Biochemist: The target is an allene oxide cyclase barrel-like domain-containing protein from Actinomycetes, possibly just one domain of it.

Target sequence: MATPIRLVSRRTRSTLPDMPTVGSTYVVLSDLFDDRGDAAGRGFATCSIVDVTAAGPVVAATMVLRLADGEIHYQRVFDRFGAYPRSGTGAILGGTGAYRDVLGEVEATWPDADQVDVVIHQVAGARG

Starting antibody Fv: VH: EVQLVESGGGLVQPGGSLRLSCAASGFTLSRYEMHWVRQAPGKGLEWVASIWPSFGVTYYADSVKGRFTISADTSKNTAYLQMNSLRAEDTAVYYCARAMGSFFTDDNREYWGQGTLVTVSS VL: DIQMTQSPSSLSASVGDRVTITCRASQSIDDELAWYQQKPGKAPKLLIYSASNLQSGVPSRFSGSRSGTDFTLTISSLQPEDFATYYCQQEYDAQYTFGQGTKVEIK

How does the antibody sit?

Structural biologist: Every structure and binding outcome here is a prediction, with no measured affinity behind it. Numbering is sequential along each chain; antibody residues carry VH or VL, and the rest are the target's.

VH F55 and VH F103 cover a hydrophobic patch around I49 and P57, with VH W52 alongside. VH Y59 and VL Y96 hydrogen-bond to the backbone at V52 and A54, respectively. Salt bridges join VH R31 to D18 and VL E32 to R80.

Biochemist: What happens with VH E33Y, V57F and F103I?

Structural biologist: A large predicted loss, so the start remains the incumbent. No reliable pose emerges. VH F103 ordinarily reaches L16, I49, P57, V59 and F81, which isoleucine may not span, but the new rings near A54 and V52 could also crowd the interface.

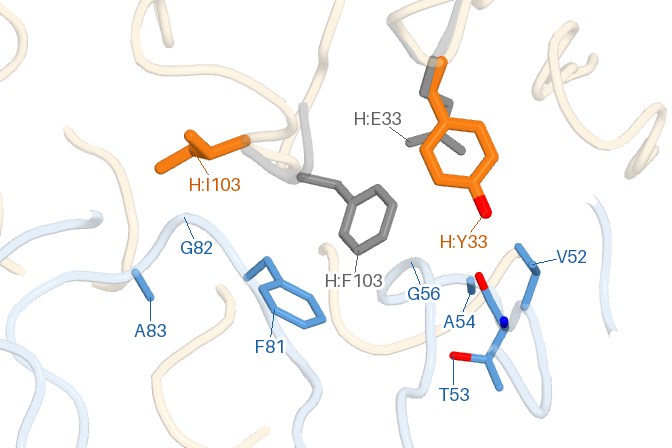
VH F103I and E33Y are overlaid on the earlier pose near V52, A54 and F81, with old side chains gray, new ones orange and target residues blue. Dashes in these pictures mark polar contacts in a single prediction; the discussion ignores those that don't recur across predictions.

Biochemist: And VH G101R, F104L and D106S?

Structural biologist: Computed binding goes up, making this the incumbent. VH R101 reaches A55 and the A54 backbone, where glycine made no steady contact, despite lying near positive R80. VH L104 keeps L16 and trades P20 for Y26, F81 and W110. VH S106 removes a negative charge beside D114, plausibly easing repulsion. Any of these could contribute.

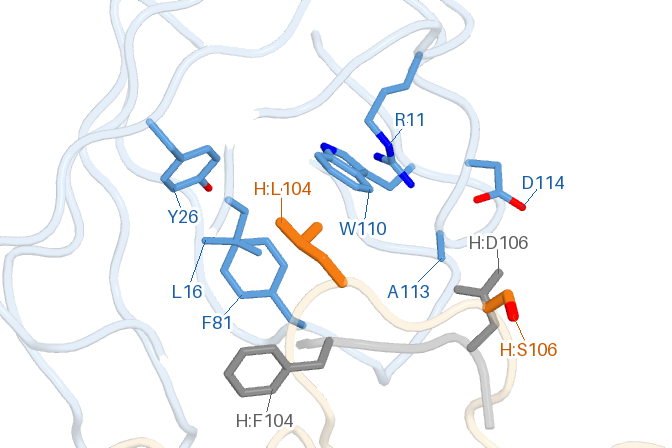
VH F104L and D106S are shown with L16, Y26, F81, W110 and D114.

Biochemist: What about VH S54I and S106W?

Structural biologist: Computed binding holds about level, and the incumbent stays. Both serines only grazed the target; now VH I54 rests on P20 and VH W106 on R11. Losing contacts with P17, T21 and M19 elsewhere may offset that.

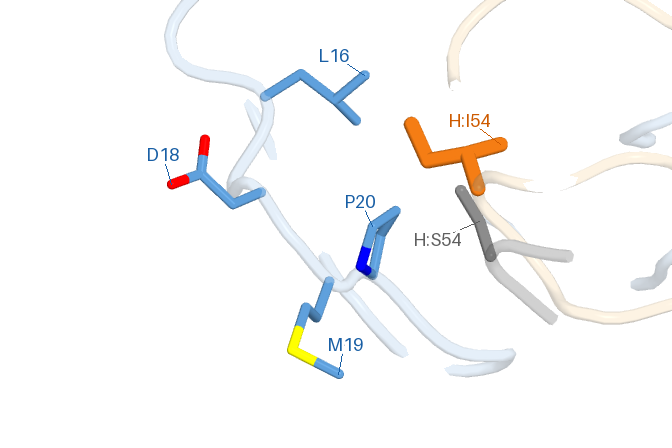
VH S54I is shown beside D18, M19 and P20.

Biochemist: How does the candidate with VH P53A, F55H, Y59H and R101L fare?

Structural biologist: Computed binding falls sharply, with no dependable pose, so it is dropped. Polar histidines replace the rings covering the I49 patch and T53 and A54, while leucine cannot supply arginine's side-chain hydrogen bond. VH P53 has no steady contact but may shape its loop. The causes cannot be separated.

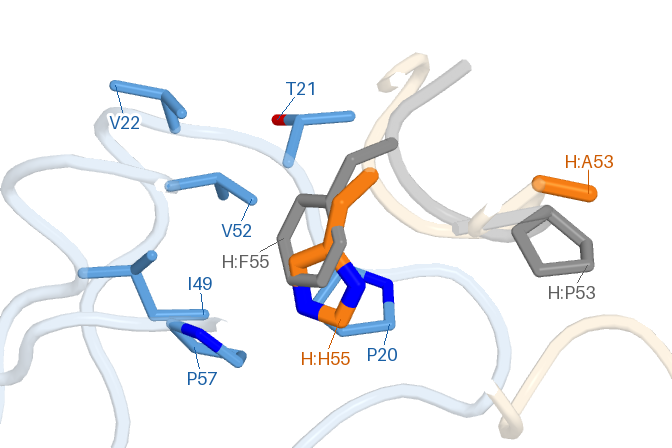
VH F55H and P53A are overlaid on the earlier pose near P20, I49, V52 and P57.

Biochemist: Suppose we take VH P53S, F55R and L104W with VL A94L?

Structural biologist: That is a large predicted loss, and the incumbent stands. The pose is too uncertain to read. Arginine may bring charge into the nonpolar site of VH F55, while the larger VH W104 and VL L94 might crowd the areas around F81 and A54. The loop's proline is gone too.

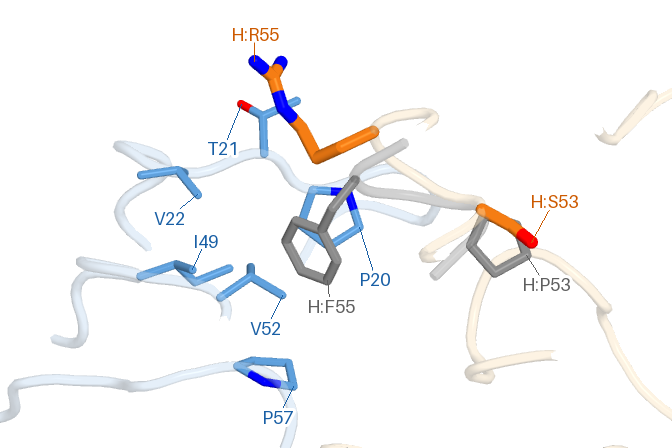
VH F55R and P53S are overlaid on the earlier pose near P20, I49, V52 and P57.

Biochemist: What do VH R31K and VL E32V do?

Structural biologist: Computed binding goes down, so neither is kept. Lysine preserves the D18 salt bridge but loses arginine's contacts with L16 and the P17 backbone. Valine cannot pair with R80, and although VL D31 takes over that bridge, it apparently does not compensate for the combined changes.

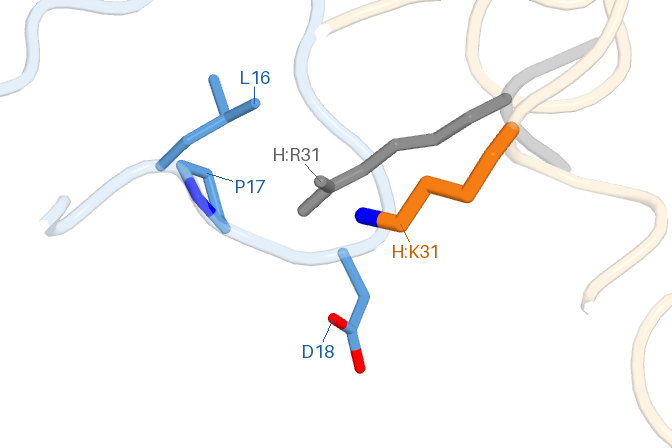
VH R31K is shown with L16, P17 and D18.

Biochemist: And VH R101D, L104M and N108R?

Structural biologist: A predicted loss, leaving the incumbent in place. The pose shifts. VH D101 gives up A54 and A55, and VH M104 leaves the aromatic cluster for G82, Y84 and A113. VH R108 swaps a G82 backbone hydrogen bond for a D114 salt bridge, but also approaches positive R11. Attractive charge pairing evidently guarantees little.

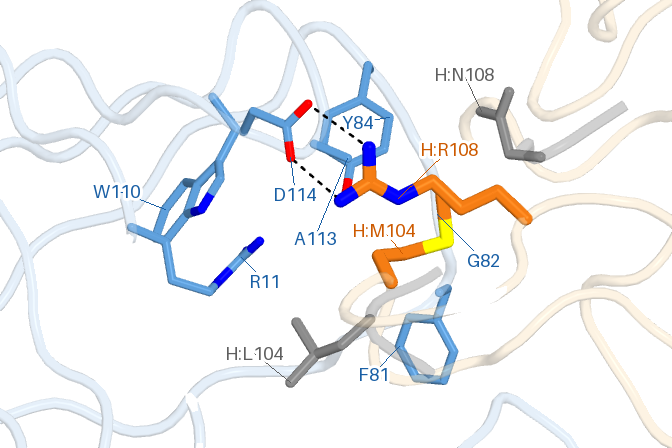
VH L104M and N108R are shown with R11, F81, G82, W110 and D114.

Biochemist: What comes of VH E33Q with VL S50N?

Structural biologist: This pair brings a predicted gain and becomes the incumbent. Passing contacts become hydrogen bonds, from VH Q33 to the A54 backbone and from VL N50 to the A83 backbone. Amides can donate to backbone carbonyls, which glutamate normally cannot, and asparagine reaches farther than serine. VL E32 also gains a salt bridge with R86.

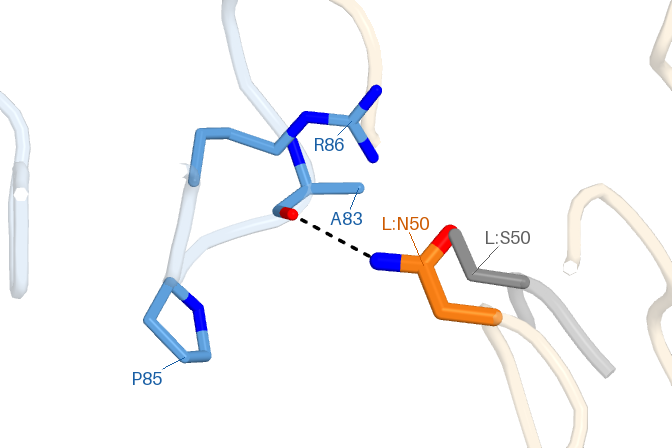
VL S50N is shown with A83, P85 and R86.

Biochemist: How about VH S54I and T105Q with VL Q55Y and Y96F?

Structural biologist: Up goes computed binding, and all are carried forward. VH I54 meets P20, and VL F96 rests against A54 in place of tyrosine's hydrogen bond. VH Q105 only skims the target, and VL Y55 makes no steady contact. Elsewhere, VH M100 and VH N108 engage A83, while VH R31 loses its salt bridge. VH S54I appeared in a neutral candidate earlier, so it cannot simply take the credit.

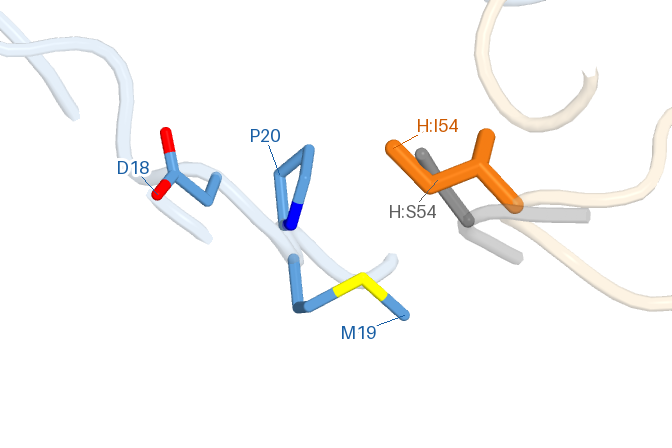
VH S54I is shown near D18, M19 and P20.

Biochemist: What if we combine VH F103Y and L104F?

Structural biologist: The incumbent survives, because computed binding drops. VH Y103 touches L16 and P20 but leaves I49, P57, V59 and F81, suggesting that its hydroxyl suits that greasy pocket poorly. VH F104 retains F81 and picks up L16 but loses W110.

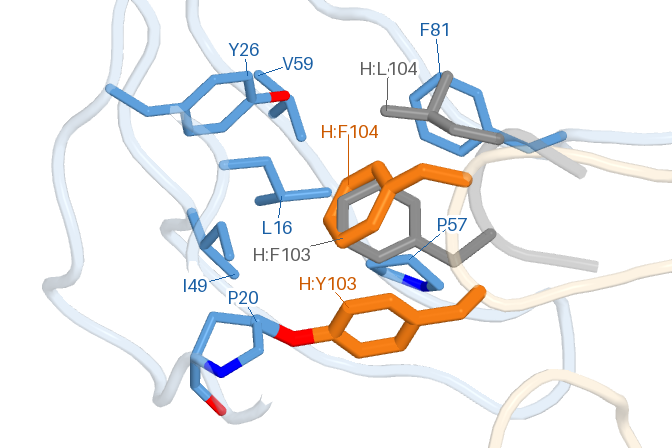
VH F103Y and L104F are shown with L16, P20, I49, P57, V59 and F81.

Biochemist: And VL Y49N with D93N?

Structural biologist: They give a predicted loss and are set aside. VL Y49, a framework residue, lies against A83 and Y84 and hydrogen-bonds to the Y84 backbone; the shorter asparagine only brushes Y84. The VH contacts with A83 weaken too. VL position 93 grazes A54 either way, so the missing tyrosine is the likelier cause.

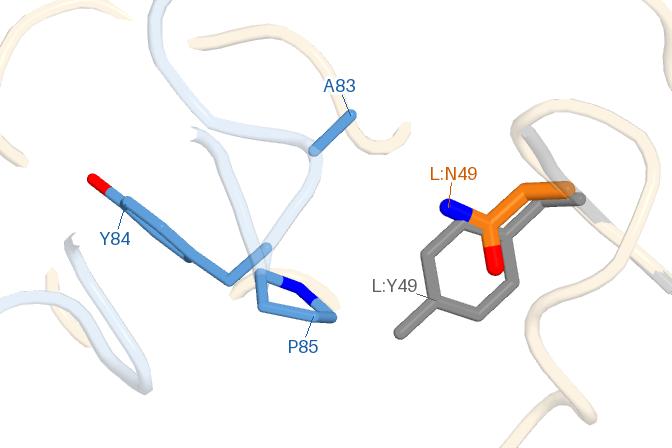
VL Y49N is shown with A83, Y84 and P85.

Biochemist: Where do VH W52L and R101G leave us?

Structural biologist: With the same incumbent, since computed binding goes down steeply. Tryptophan hydrogen-bonds to the A54 backbone and covers A55, G56 and P57; leucine keeps only G56. Glycine also gives up A55, and VH S102 loses its backbone bond to F81. Escaping the positive charges of R80 and R86 apparently cannot repay those losses.

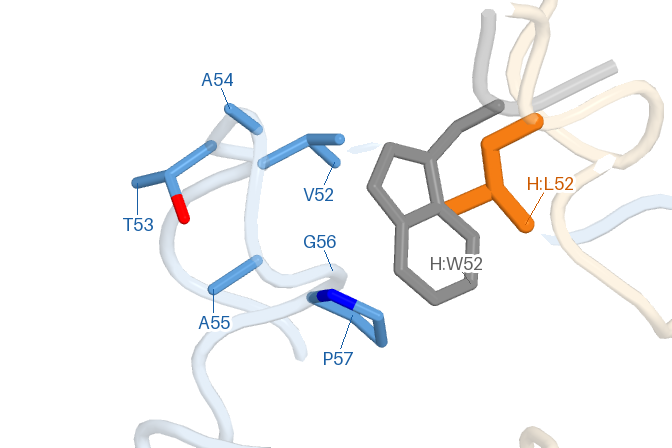
VH W52L is shown with A54, A55, G56 and P57.

Biochemist: What about VH Y59L, S106H and N108D with VL N53R?

Structural biologist: The result is a predicted loss, so none is retained. VH H106 gains a hydrogen bond to D114, and VL R53 leans on P85. However, VH L59 loses T53 and the A54 backbone bond, and VH D108 keeps Y84 but releases A83. Those backbone bonds may matter more than the additions.

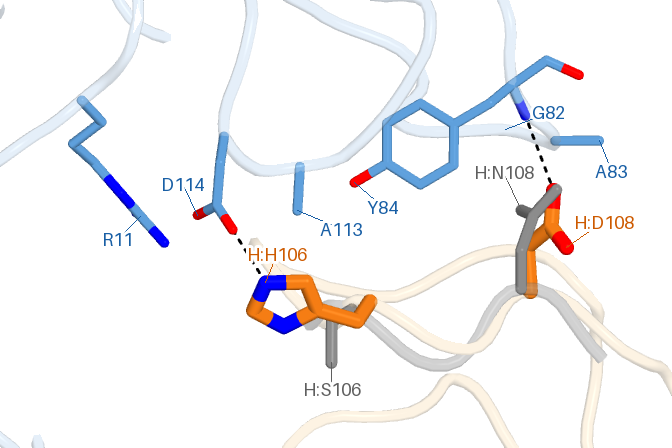
VH N108D and S106H are shown with A83, Y84, A113 and D114.

Biochemist: And VH F103L with VL N50R and Y92A?

Structural biologist: A large predicted loss, and the incumbent holds. VH L103 keeps only L16, leaving the pocket it may be too small to fill. VL R50 hydrogen-bonds to the P85 backbone instead of A83, and VL A92 loses the bond that tyrosine's backbone made to R80.

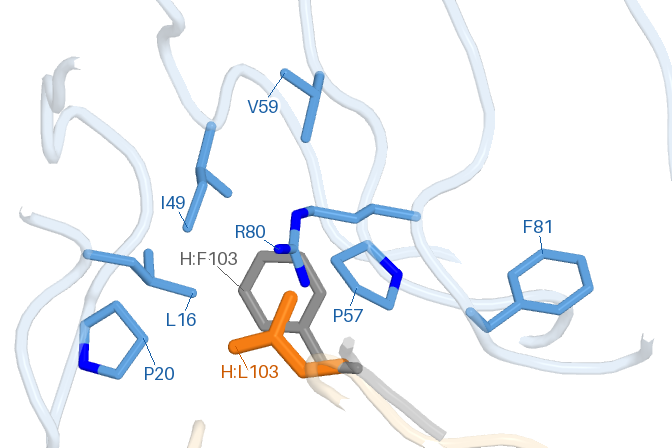
VH F103L is shown with L16, I49, P57, V59 and F81.

Biochemist: Which design comes out best overall?

Structural biologist: The one carrying VH E33Q, S54I, G101R, F104L, T105Q and D106S with VL S50N, Q55Y and Y96F. It shows a large predicted gain over the start, with a confidently modelled interface.

Final sequences: VH: EVQLVESGGGLVQPGGSLRLSCAASGFTLSRYQMHWVRQAPGKGLEWVASIWPIFGVTYYADSVKGRFTISADTSKNTAYLQMNSLRAEDTAVYYCARAMRSFLQSDNREYWGQGTLVTVSS VL: DIQMTQSPSSLSASVGDRVTITCRASQSIDDELAWYQQKPGKAPKLLIYNASNLYSGVPSRFSGSRSGTDFTLTISSLQPEDFATYYCQQEYDAQFTFGQGTKVEIK

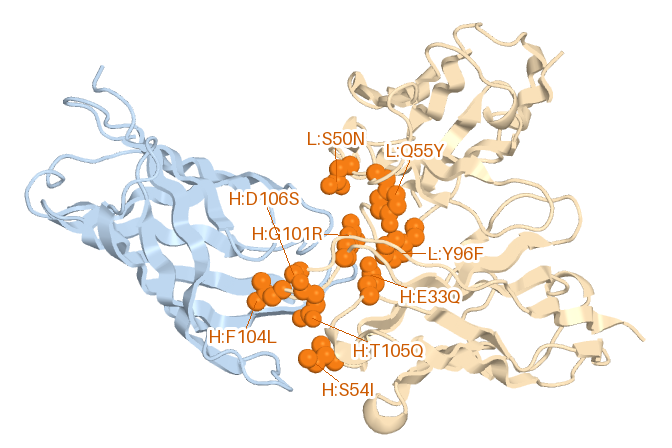
The final complex shows the target in pale blue, the antibody in pale orange and side chains changed from the start as orange spheres.

Biochemist: So what does this target want?

Structural biologist: The predictions favor phenylalanines at VH 55 and 103 on the I49 and P57 patch, with leucine at VH 104 against F81 and W110. They favor hydrogen bonds to exposed loop backbone: VH Q33, W52 and Y59 at A54, and VH N108, VL Y49 and VL N50 at A83 and Y84. An acid at VL 32 complements R80 and R86, while VH R31 reaches the P17 and D18 backbone and VH R101 covers A55 despite nearby positive charge.

They disfavor polar or smaller replacements in the hydrophobic patch, shrinking the aromatics that grip the loops, and trading backbone bonds for new contacts near D114. Because substitutions always came in groups, each single-position preference remains an inference.